# Shaping a nanobody against holo-[acyl-carrier-protein] synthase

The target was holo-[acyl-carrier-protein] synthase from Eubacteriales.

Target sequence: MLYTGIDLTEIDRIRRAARNPRFVTRVFSAEEQAYFAGQKDPFPSMAACFAAKEAFSKALGTGVRGFKLAEVSVVHDAFGAPRLRLSGAAAQRAEERGILELSLSLTHTDALAAAVVVAIGRPGLQEGV

Starting nanobody, numbered sequentially along the chain: QVQLQESGGGLVQTGGSLRLSCKASGRTSNIIAMAWSRQAPGKQREFVASIALRSGRAYYSGSVKGRFTVSRDNAKETVYLQMNDLKPEDSAVYYCAAAEEFRSVIRVEGYEYWGRGTQVTVSS

The predicted pose of the binder on its target:
């Protein structure tokens, strides 16, 4: 079964929200924060990562209920491609929904960041023990 | 950190059975899934089976489905691989793996911690 979610996030909205450092620490994983710290202008990346978290929430149909946004993390593979990594309660929710794999695509303009999340799942199937 | 120790490998005849064990130790409270993979000489490491530790949901590669069963004992943080109807092509080093972060439960790339492996040899 395929699950999909998409989100658009204004870069200026993120720039304004990030004036409060608690926004950054609550919303983004330590790995994401380290990635931003290495950038001259981090706000397009921050907006893209925020959009990815919202797109993930939409794909599962649960919003952010029961997990923290920082538990849905954008990471990069050996080729620099963005990937979605879950931890904590977010990972547990994906497991409960029978999600097998996650895929992420990101893009942005001067003003907007967009993320698409696709998940492949096998809901209701249980094997073993 | 998490340490994984496999046991139960050995020599078995075609059609026989073997049970592998993997004990996780260290900081294990955040492990969400454990898996088995295998690697035969000259081949790439391939996914065999996995189990989600909270739900007990199990996943199998097509080559072992119906013959292998993965199970768990959360009290001891041990997972098992029961291998039945073994074939020579099942001969490999079998590795235990664990994940704290979810990326994929059906791919070896989804796992952060790996054991040293245990040899399984199936003779004709």
């Amino acid at each position: 079964m395929l699950y999909t979610g998409i989100d658009l996030t204004e870069i200026d909205r993120i720039r304004r929200a990030a004036r409060n450092p608690r926004f950054v620490t609550r919303v983004f994983s330590a790995e994401e924060q380290a990635y931003f710290a290495g950038q001259k202008d981090p706000f397009p990346s921050m907006a893209a990562c925020f959009a990815a978290k919202e797109a993930f929430s939409k794909a599962l149909g649960t919003g952010v209920r029961g997990f923290k946004l920082a538990e849905v993390s954008v990471v990069h593979d050996a080729f620099g491609a963005p990937r979605l990594r879950l931890s904590g309660a977010a990972a547990q929710r994906a497991e409960e929904r029978g999600i097998l794999e996650l895929s992420l695509s990101l893009t942005h303009t001067d003003a907007l960041a967009a993320a698409v999340v696709v998940a492949i799942g096998r809901p209701g199937l249980q094997e073993g023990v | 950190q998490v340490q994984l120790q496999e046991s139960g490998g050995g020599l078995v005849q075609t059609g026989g059975s073997l049970r592998l064990s993997c004990k996780a130790s260290g900081r294990t409270s955040n492990i969400i899934a454990m898996a088995w993979s295998r690697q035969a000489p000259g081949k790439q490491r391939e996914f065999v089976a996995s189990i989600a530790l909270r739900s007990g949901r199990a996943y199998y590669s097509g080559s072992v489905k119906g013959r292998f069963t993965v199970s768990r004992d959360n009290a001891k943080e041990t997972v098992y691989l029961q291998m039945n109807d073994l074939k020579p092509e099942d001969s490999a080093v079998y590795y235990c793996a664990a994940a704290e972060e979810f990326r994929s439960v059906i791919r070896v790339e989804g796992y952060e911690y790996w054991g040293r492996g245990t040899q399984v040899t199936v003779s004709s």

All structures and binding outcomes here were computed, not measured.

## CDR2 and the target's helix

The first candidate changed the binder's tyrosine 59 to lysine. Computed against the running best, still the starting design, it was strongly negative for binding. Tyr59 had rested on the target's Leu100, whereas the variant could not be placed reliably. A flexible, charged chain was probably a poor substitute for a ring against leucine.

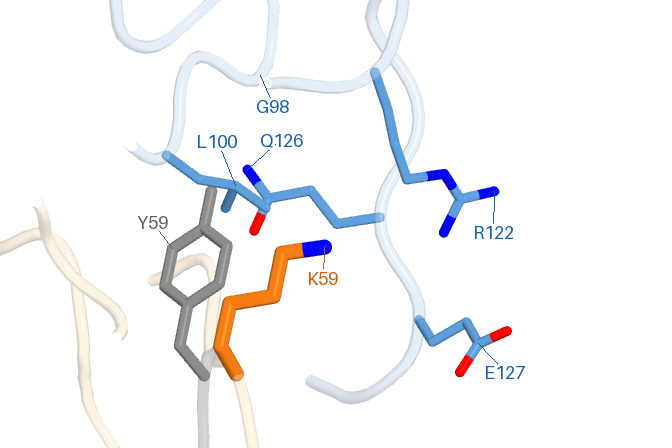
Tyrosine 59 to lysine near the target's Leu100 and Arg122, with the old side chain gray, the new one orange and target residues blue. The close-ups each come from a single predicted structure, whose polar contacts are dashed; some don't hold up in repeat predictions, and the text doesn't count them.

Next came alanine 52 to proline with arginine 54 to phenylalanine, a pair predicted to outperform the running best. Pro52 kept alanine's contact with the target's Glu95. Where arginine had met only Gln92 on that helix, Phe54 covered Ala91, Gln92 and Glu95, adding a backbone hydrogen bond to Glu95.

The pose also shifted: in CDR3, Arg103 gained a backbone bond to the target's Leu102, while Ser104 lost its bond to the target's Leu100. Both substitutions were carried forward, though neither could be credited alone.

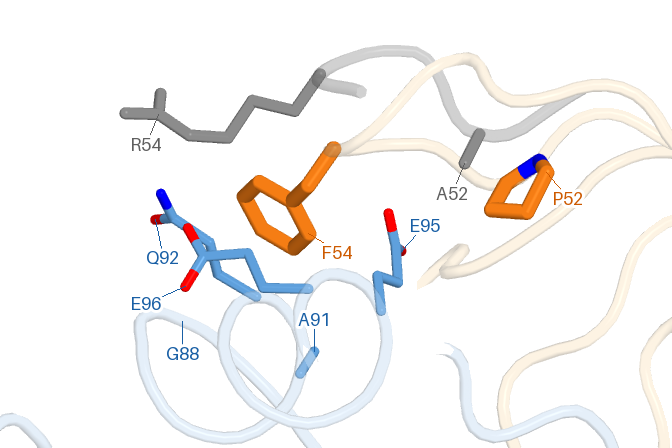
Arginine 54 to phenylalanine and alanine 52 to proline, beside the target's Ala91, Gln92 and Glu95.

## The CDR3 strand

With the running best as the baseline, phenylalanine 54 to tryptophan plus phenylalanine 102 to lysine sharply lowered predicted affinity. No dependable binding mode emerged. The binder's Phe102 had nestled among target residues including Leu86, Ala94, Ile99 and Leu102. Burying a charge there would be costly, although the bulkier Trp54 may also have contributed.

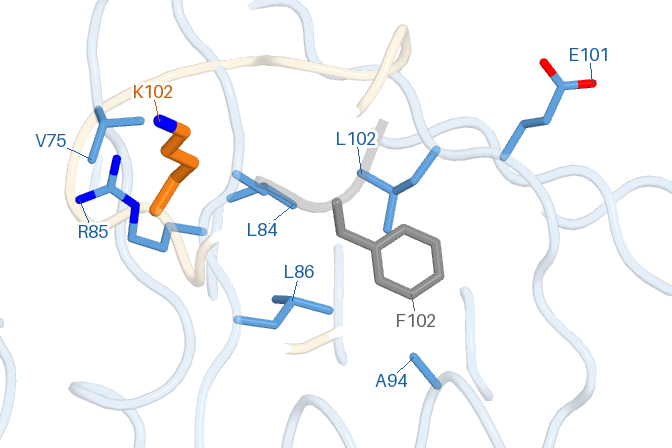
Phenylalanine 102 to lysine, overlaid on the earlier pose near the target's Leu86, Ala94 and Leu102.

Changing the binder's glutamate 101 to leucine was computed to be positive for binding relative to the running best. Glutamate had touched the target's Val75 and formed a salt bridge with Arg85. Leucine gave up the bridge but lay against Val75, Arg83 and Arg85. Arginine has a hydrocarbon stem beneath its charged tip, so this patch may have rewarded nonpolar contact more than charge pairing. Leu101 stayed.

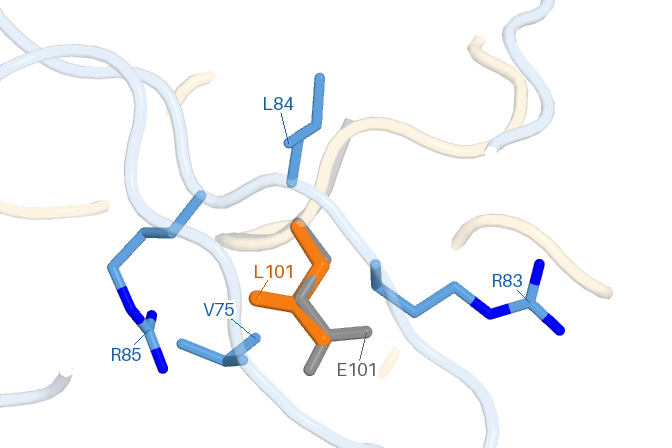
Glutamate 101 to leucine among the target's Val75, Arg83 and Arg85.

## Around the target's Arg122, Arg85 and Glu95

The candidate with tyrosine 59 to arginine was predicted to underperform the running best by a wide margin. By now Tyr59 touched the target's Leu100 and Arg122 and hydrogen-bonded to the latter. Arginine, like lysine, left the complex uncertain. Both removed the ring and introduced a positive charge near Arg122, and either effect could explain the losses.

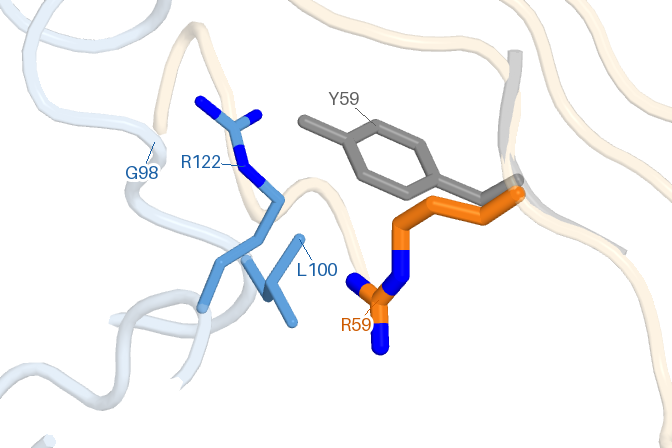
Tyrosine 59 to arginine, overlaid on the earlier pose beside the target's Leu100 and Arg122.

Relative to the running best, proline 52 to isoleucine with glutamate 100 to tyrosine lowered predicted affinity. The binder's Glu100 had formed a salt bridge with the target's Arg85, which tyrosine only grazed. Ile52 still met the target's Glu95, and the binder's Arg57 gained a salt bridge to it, but Phe54 and Ser55 lost their backbone bonds there. The setback could have come from either site.

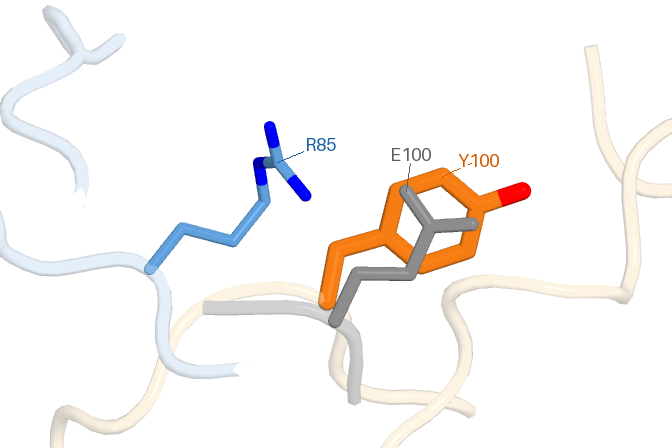
Glutamate 100 to tyrosine next to the target's Arg85.

Reverting phenylalanine 54 to arginine came out positive for computed binding against the running best. Arginine covered the same target residues, Ala91, Gln92 and Glu95. Yet positions 54 and 55 lost their backbone bonds to Glu95, and Tyr59 lost its hydrogen bond to the target's Arg122. The contacts did not explain the gain, though a positive charge near Glu95 may have helped. Arg54 was kept alongside Pro52.

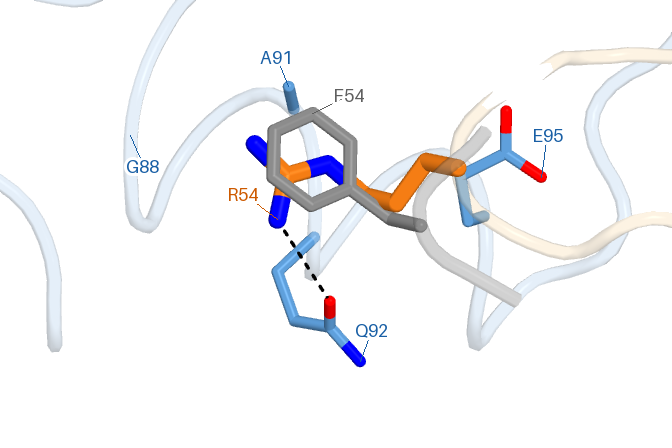
Phenylalanine 54 to arginine against the target's Ala91, Gln92 and Glu95.

## Across both loops

Arginine 54 to serine, combined with arginine 103 to tryptophan, was predicted to fall far short of the running best. Little Ser54 surrendered arginine's coverage of the helix, only brushing the target's Glu95. Trp103 preserved the contact with the target's Arg83 and the backbone bond to its Leu102, while removing a clash of positive charges. That made the lost helix contact the likelier cause, although neither substitution was tested alone.

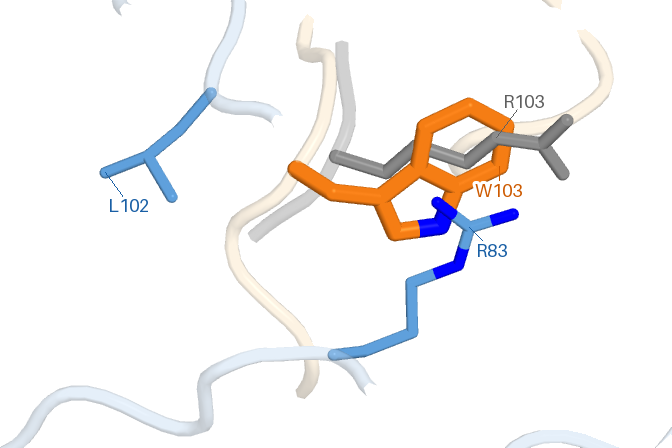
Arginine 103 to tryptophan by the target's Arg83 and Leu102.

Taking the running best as the baseline, tyrosine 59 to tryptophan with serine 104 to arginine cut predicted affinity steeply. Tyr59 had leaned on the target's Leu100 and Arg122, and Ser104 had hydrogen-bonded to the target's Glu101. The variant had no trustworthy placement. Arginine might seem a natural partner for glutamate, but either enlarged side chain could have crowded the interface.

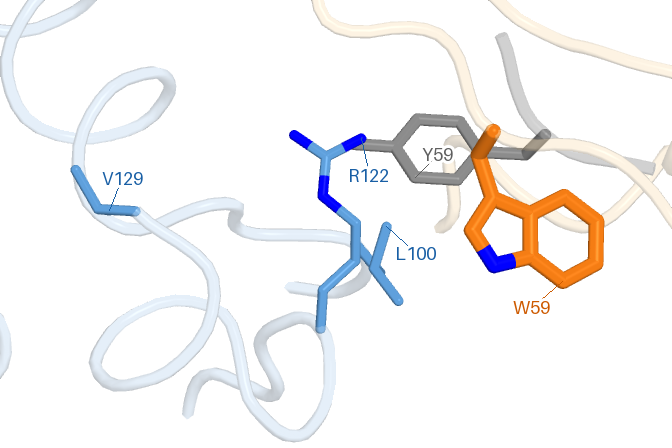
Tyrosine 59 to tryptophan near the target's Leu100 and Arg122.

Proline 52 to alanine with serine 55 to tyrosine was negative for binding when computed against the running best. Ala52 met the target's Glu95 more fully than proline had. Ser55 had hydrogen-bonded to Glu95, whereas Tyr55 spread across Gln92, Glu95 and Glu96, bonding to each. Meanwhile, the binder's Arg54 slipped off the target's Ala91. The richer contacts did not account for the decline, but both candidates that removed Pro52 lost ground, hinting that its rigidity helped.

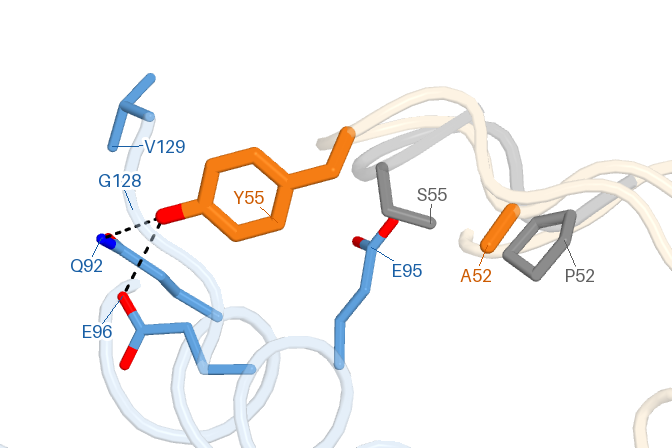
Serine 55 to tyrosine and proline 52 to alanine, along the target's Gln92, Glu95 and Glu96.

The pairing of asparagine 30 to aspartate and isoleucine 106 to lysine stood far below the running best in predicted binding. Asn30, in CDR1, had only skimmed the target's Arg85, while Ile106 had sat against the target's Leu100 and Glu101. The variant's position on the target was unresolved. Losing isoleucine's nonpolar contact seemed the more plausible cause, though the pair could not establish it.

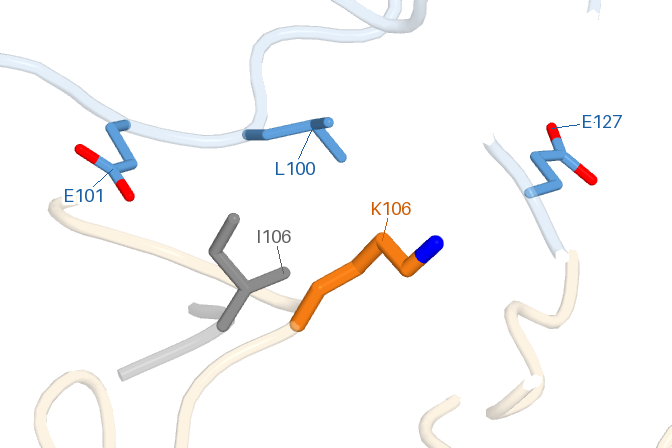
Isoleucine 106 to lysine beside the target's Leu100 and Glu101.

Compared with the running best, arginine 54 to histidine held predicted affinity near baseline. Histidine lost the target's Ala91 but retained Gln92 and Glu95, and both it and the binder's Ser55 made backbone bonds to Glu95. A sizeable polar side chain apparently sufficed, even without a full positive charge. Arg54 remained.

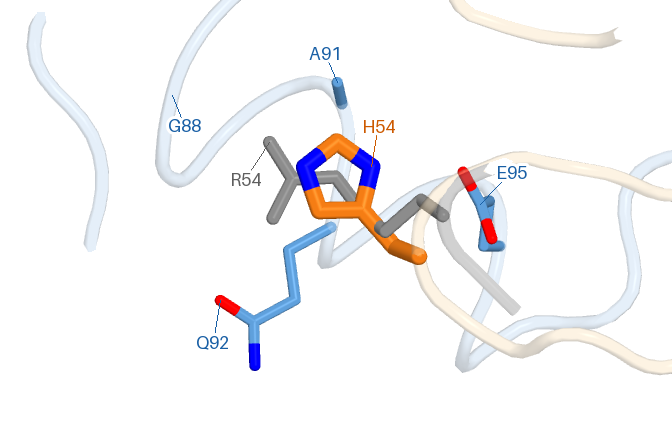
Arginine 54 to histidine by the target's Ala91, Gln92 and Glu95.

## The hydrophobic pocket and neighboring strand

Computed against the running best, isoleucine 106 to aspartate was heavily negative for binding. Isoleucine's contacts with the target's Leu100 and Glu101 gave way to a complex that could not be modelled with confidence. Aspartate offers leucine little nonpolar surface and would repel glutamate. This single substitution showed that position 106 was sensitive in its own right.

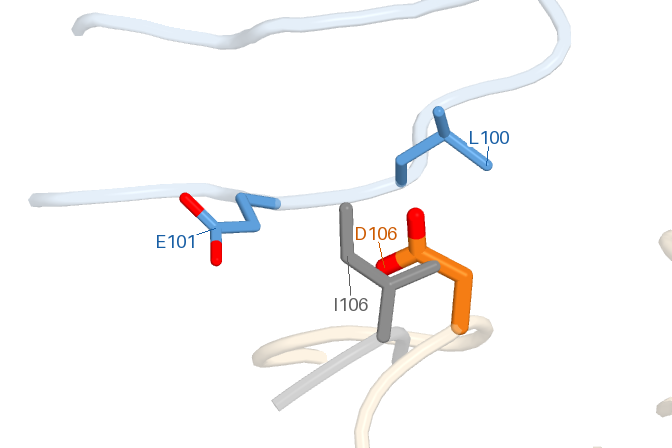
Isoleucine 106 to aspartate near the target's Leu100 and Glu101.

Phenylalanine 102 to tyrosine with isoleucine 106 to threonine was predicted to trail the running best by a long way. Tyr102 kept the backbone bond to the target's Leu84 and the contacts with Leu86 and Ile99, trading Leu102 for Ala94. Thr106 lost the target's Leu100 and scarcely reached its Glu101, and the binder's Arg54 left Ala91. Reduced nonpolar contact at 106 fitted the earlier losses, but a hydroxyl in the pocket could also have hurt.

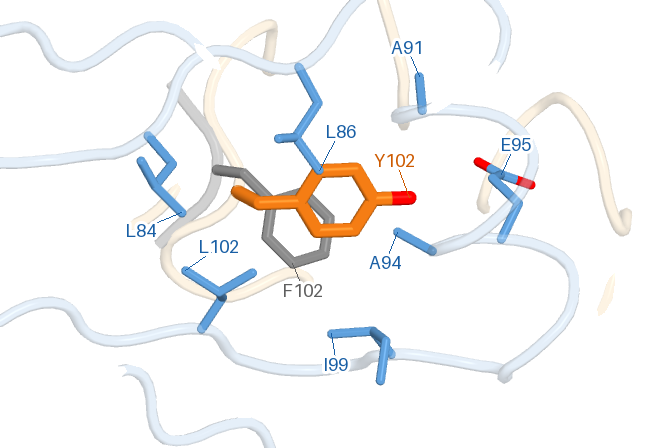
Phenylalanine 102 to tyrosine among the target's Leu86, Ala94, Ile99 and Leu102.

With the running best as the baseline, phenylalanine 102 to tryptophan plus valine 105 to phenylalanine raised predicted affinity. Trp102 held the backbone bond to the target's Leu84 and the contacts with Leu86 and Ile99, exchanging Leu102 for Ala94 and Glu95. Phe105 kept valine's backbone bond to the target's Leu100 but no longer nestled against it. In CDR2, Arg54 lost the target's Ala91 and Ser55 its hydrogen bond to Glu95.

The larger ring at 102 may have filled the pocket better, though its contribution was not isolated. Both substitutions were adopted.

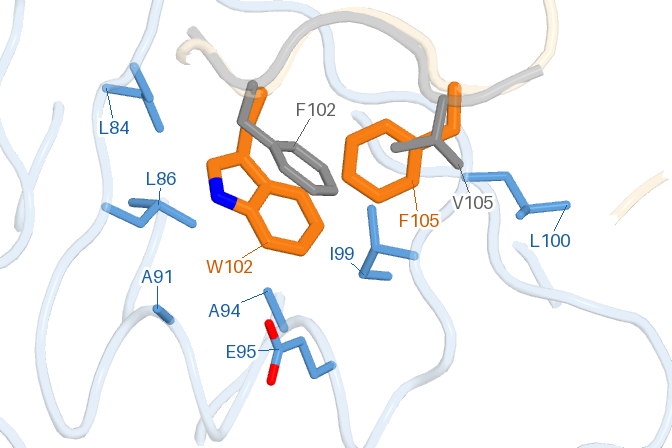
Phenylalanine 102 to tryptophan and valine 105 to phenylalanine, with the target's Leu86, Ala94, Ile99 and Leu100.

## The target's C-terminal tail

Alanine 58 to lysine was flat for binding when computed against the running best. Ala58 had made a backbone hydrogen bond to the target's Arg122, whereas lysine merely brushed Gln126, Glu127 and Val129. The binder's Phe105 gained contact with the target's Leu100. These changes may have offset one another, and Ala58 was retained.

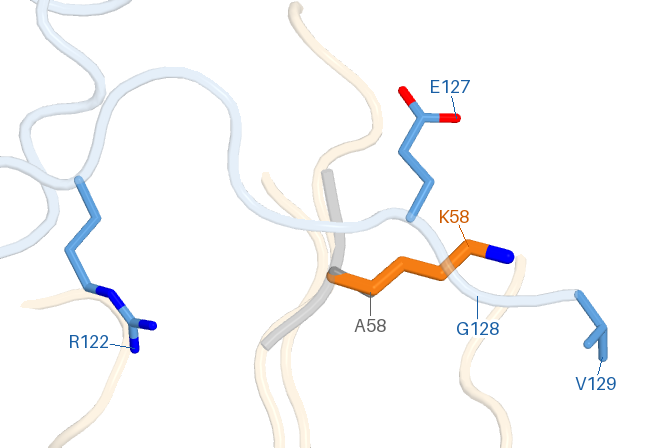
Alanine 58 to lysine near the target's Arg122, Glu127 and Val129.

## What the predictions favor

The best design differed from the start by Pro52, Leu101, Trp102 and Phe105. It was predicted to bind far better, with a confidently modelled interface.

Final sequence: QVQLQESGGGLVQTGGSLRLSCKASGRTSNIIAMAWSRQAPGKQREFVASIPLRSGRAYYSGSVKGRFTVSRDNAKETVYLQMNDLKPEDSAVYYCAAAELWRSFIRVEGYEYWGRGTQVTVSS

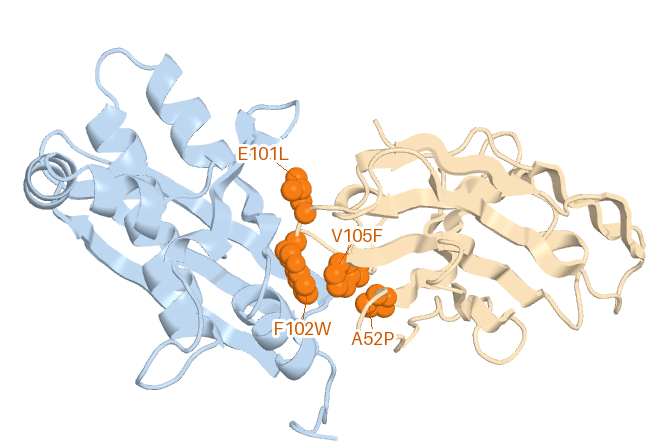
The whole final complex, with the target pale blue, the binder pale orange and side chains that differ from the start as orange spheres.

The predictions favored a CDR3 anchored by backbone bonds from binder positions 102, 103 and 105 to the target's Leu84, Leu102 and Leu100. Its side chains were best suited by leucine at 101 over the target's Val75 and arginine stems, a large aromatic at 102 beside the target's Leu86 and Ile99, and isoleucine at 106 against the target's Leu100. Polar contacts completed the fit: the binder's Glu100 paired with the target's Arg85, and its Ser104 and Arg107 with the target's Glu101.

In CDR2, the models favored tyrosine at 59 and arginine or histidine at 54, facing the target's Glu95, with more tentative support for proline at 52. They argued most clearly against a positive charge at 59 or aspartate at 106. Paired substitutions also suggested avoiding lysine at 102, lysine or threonine at 106, and a very small side chain at 54.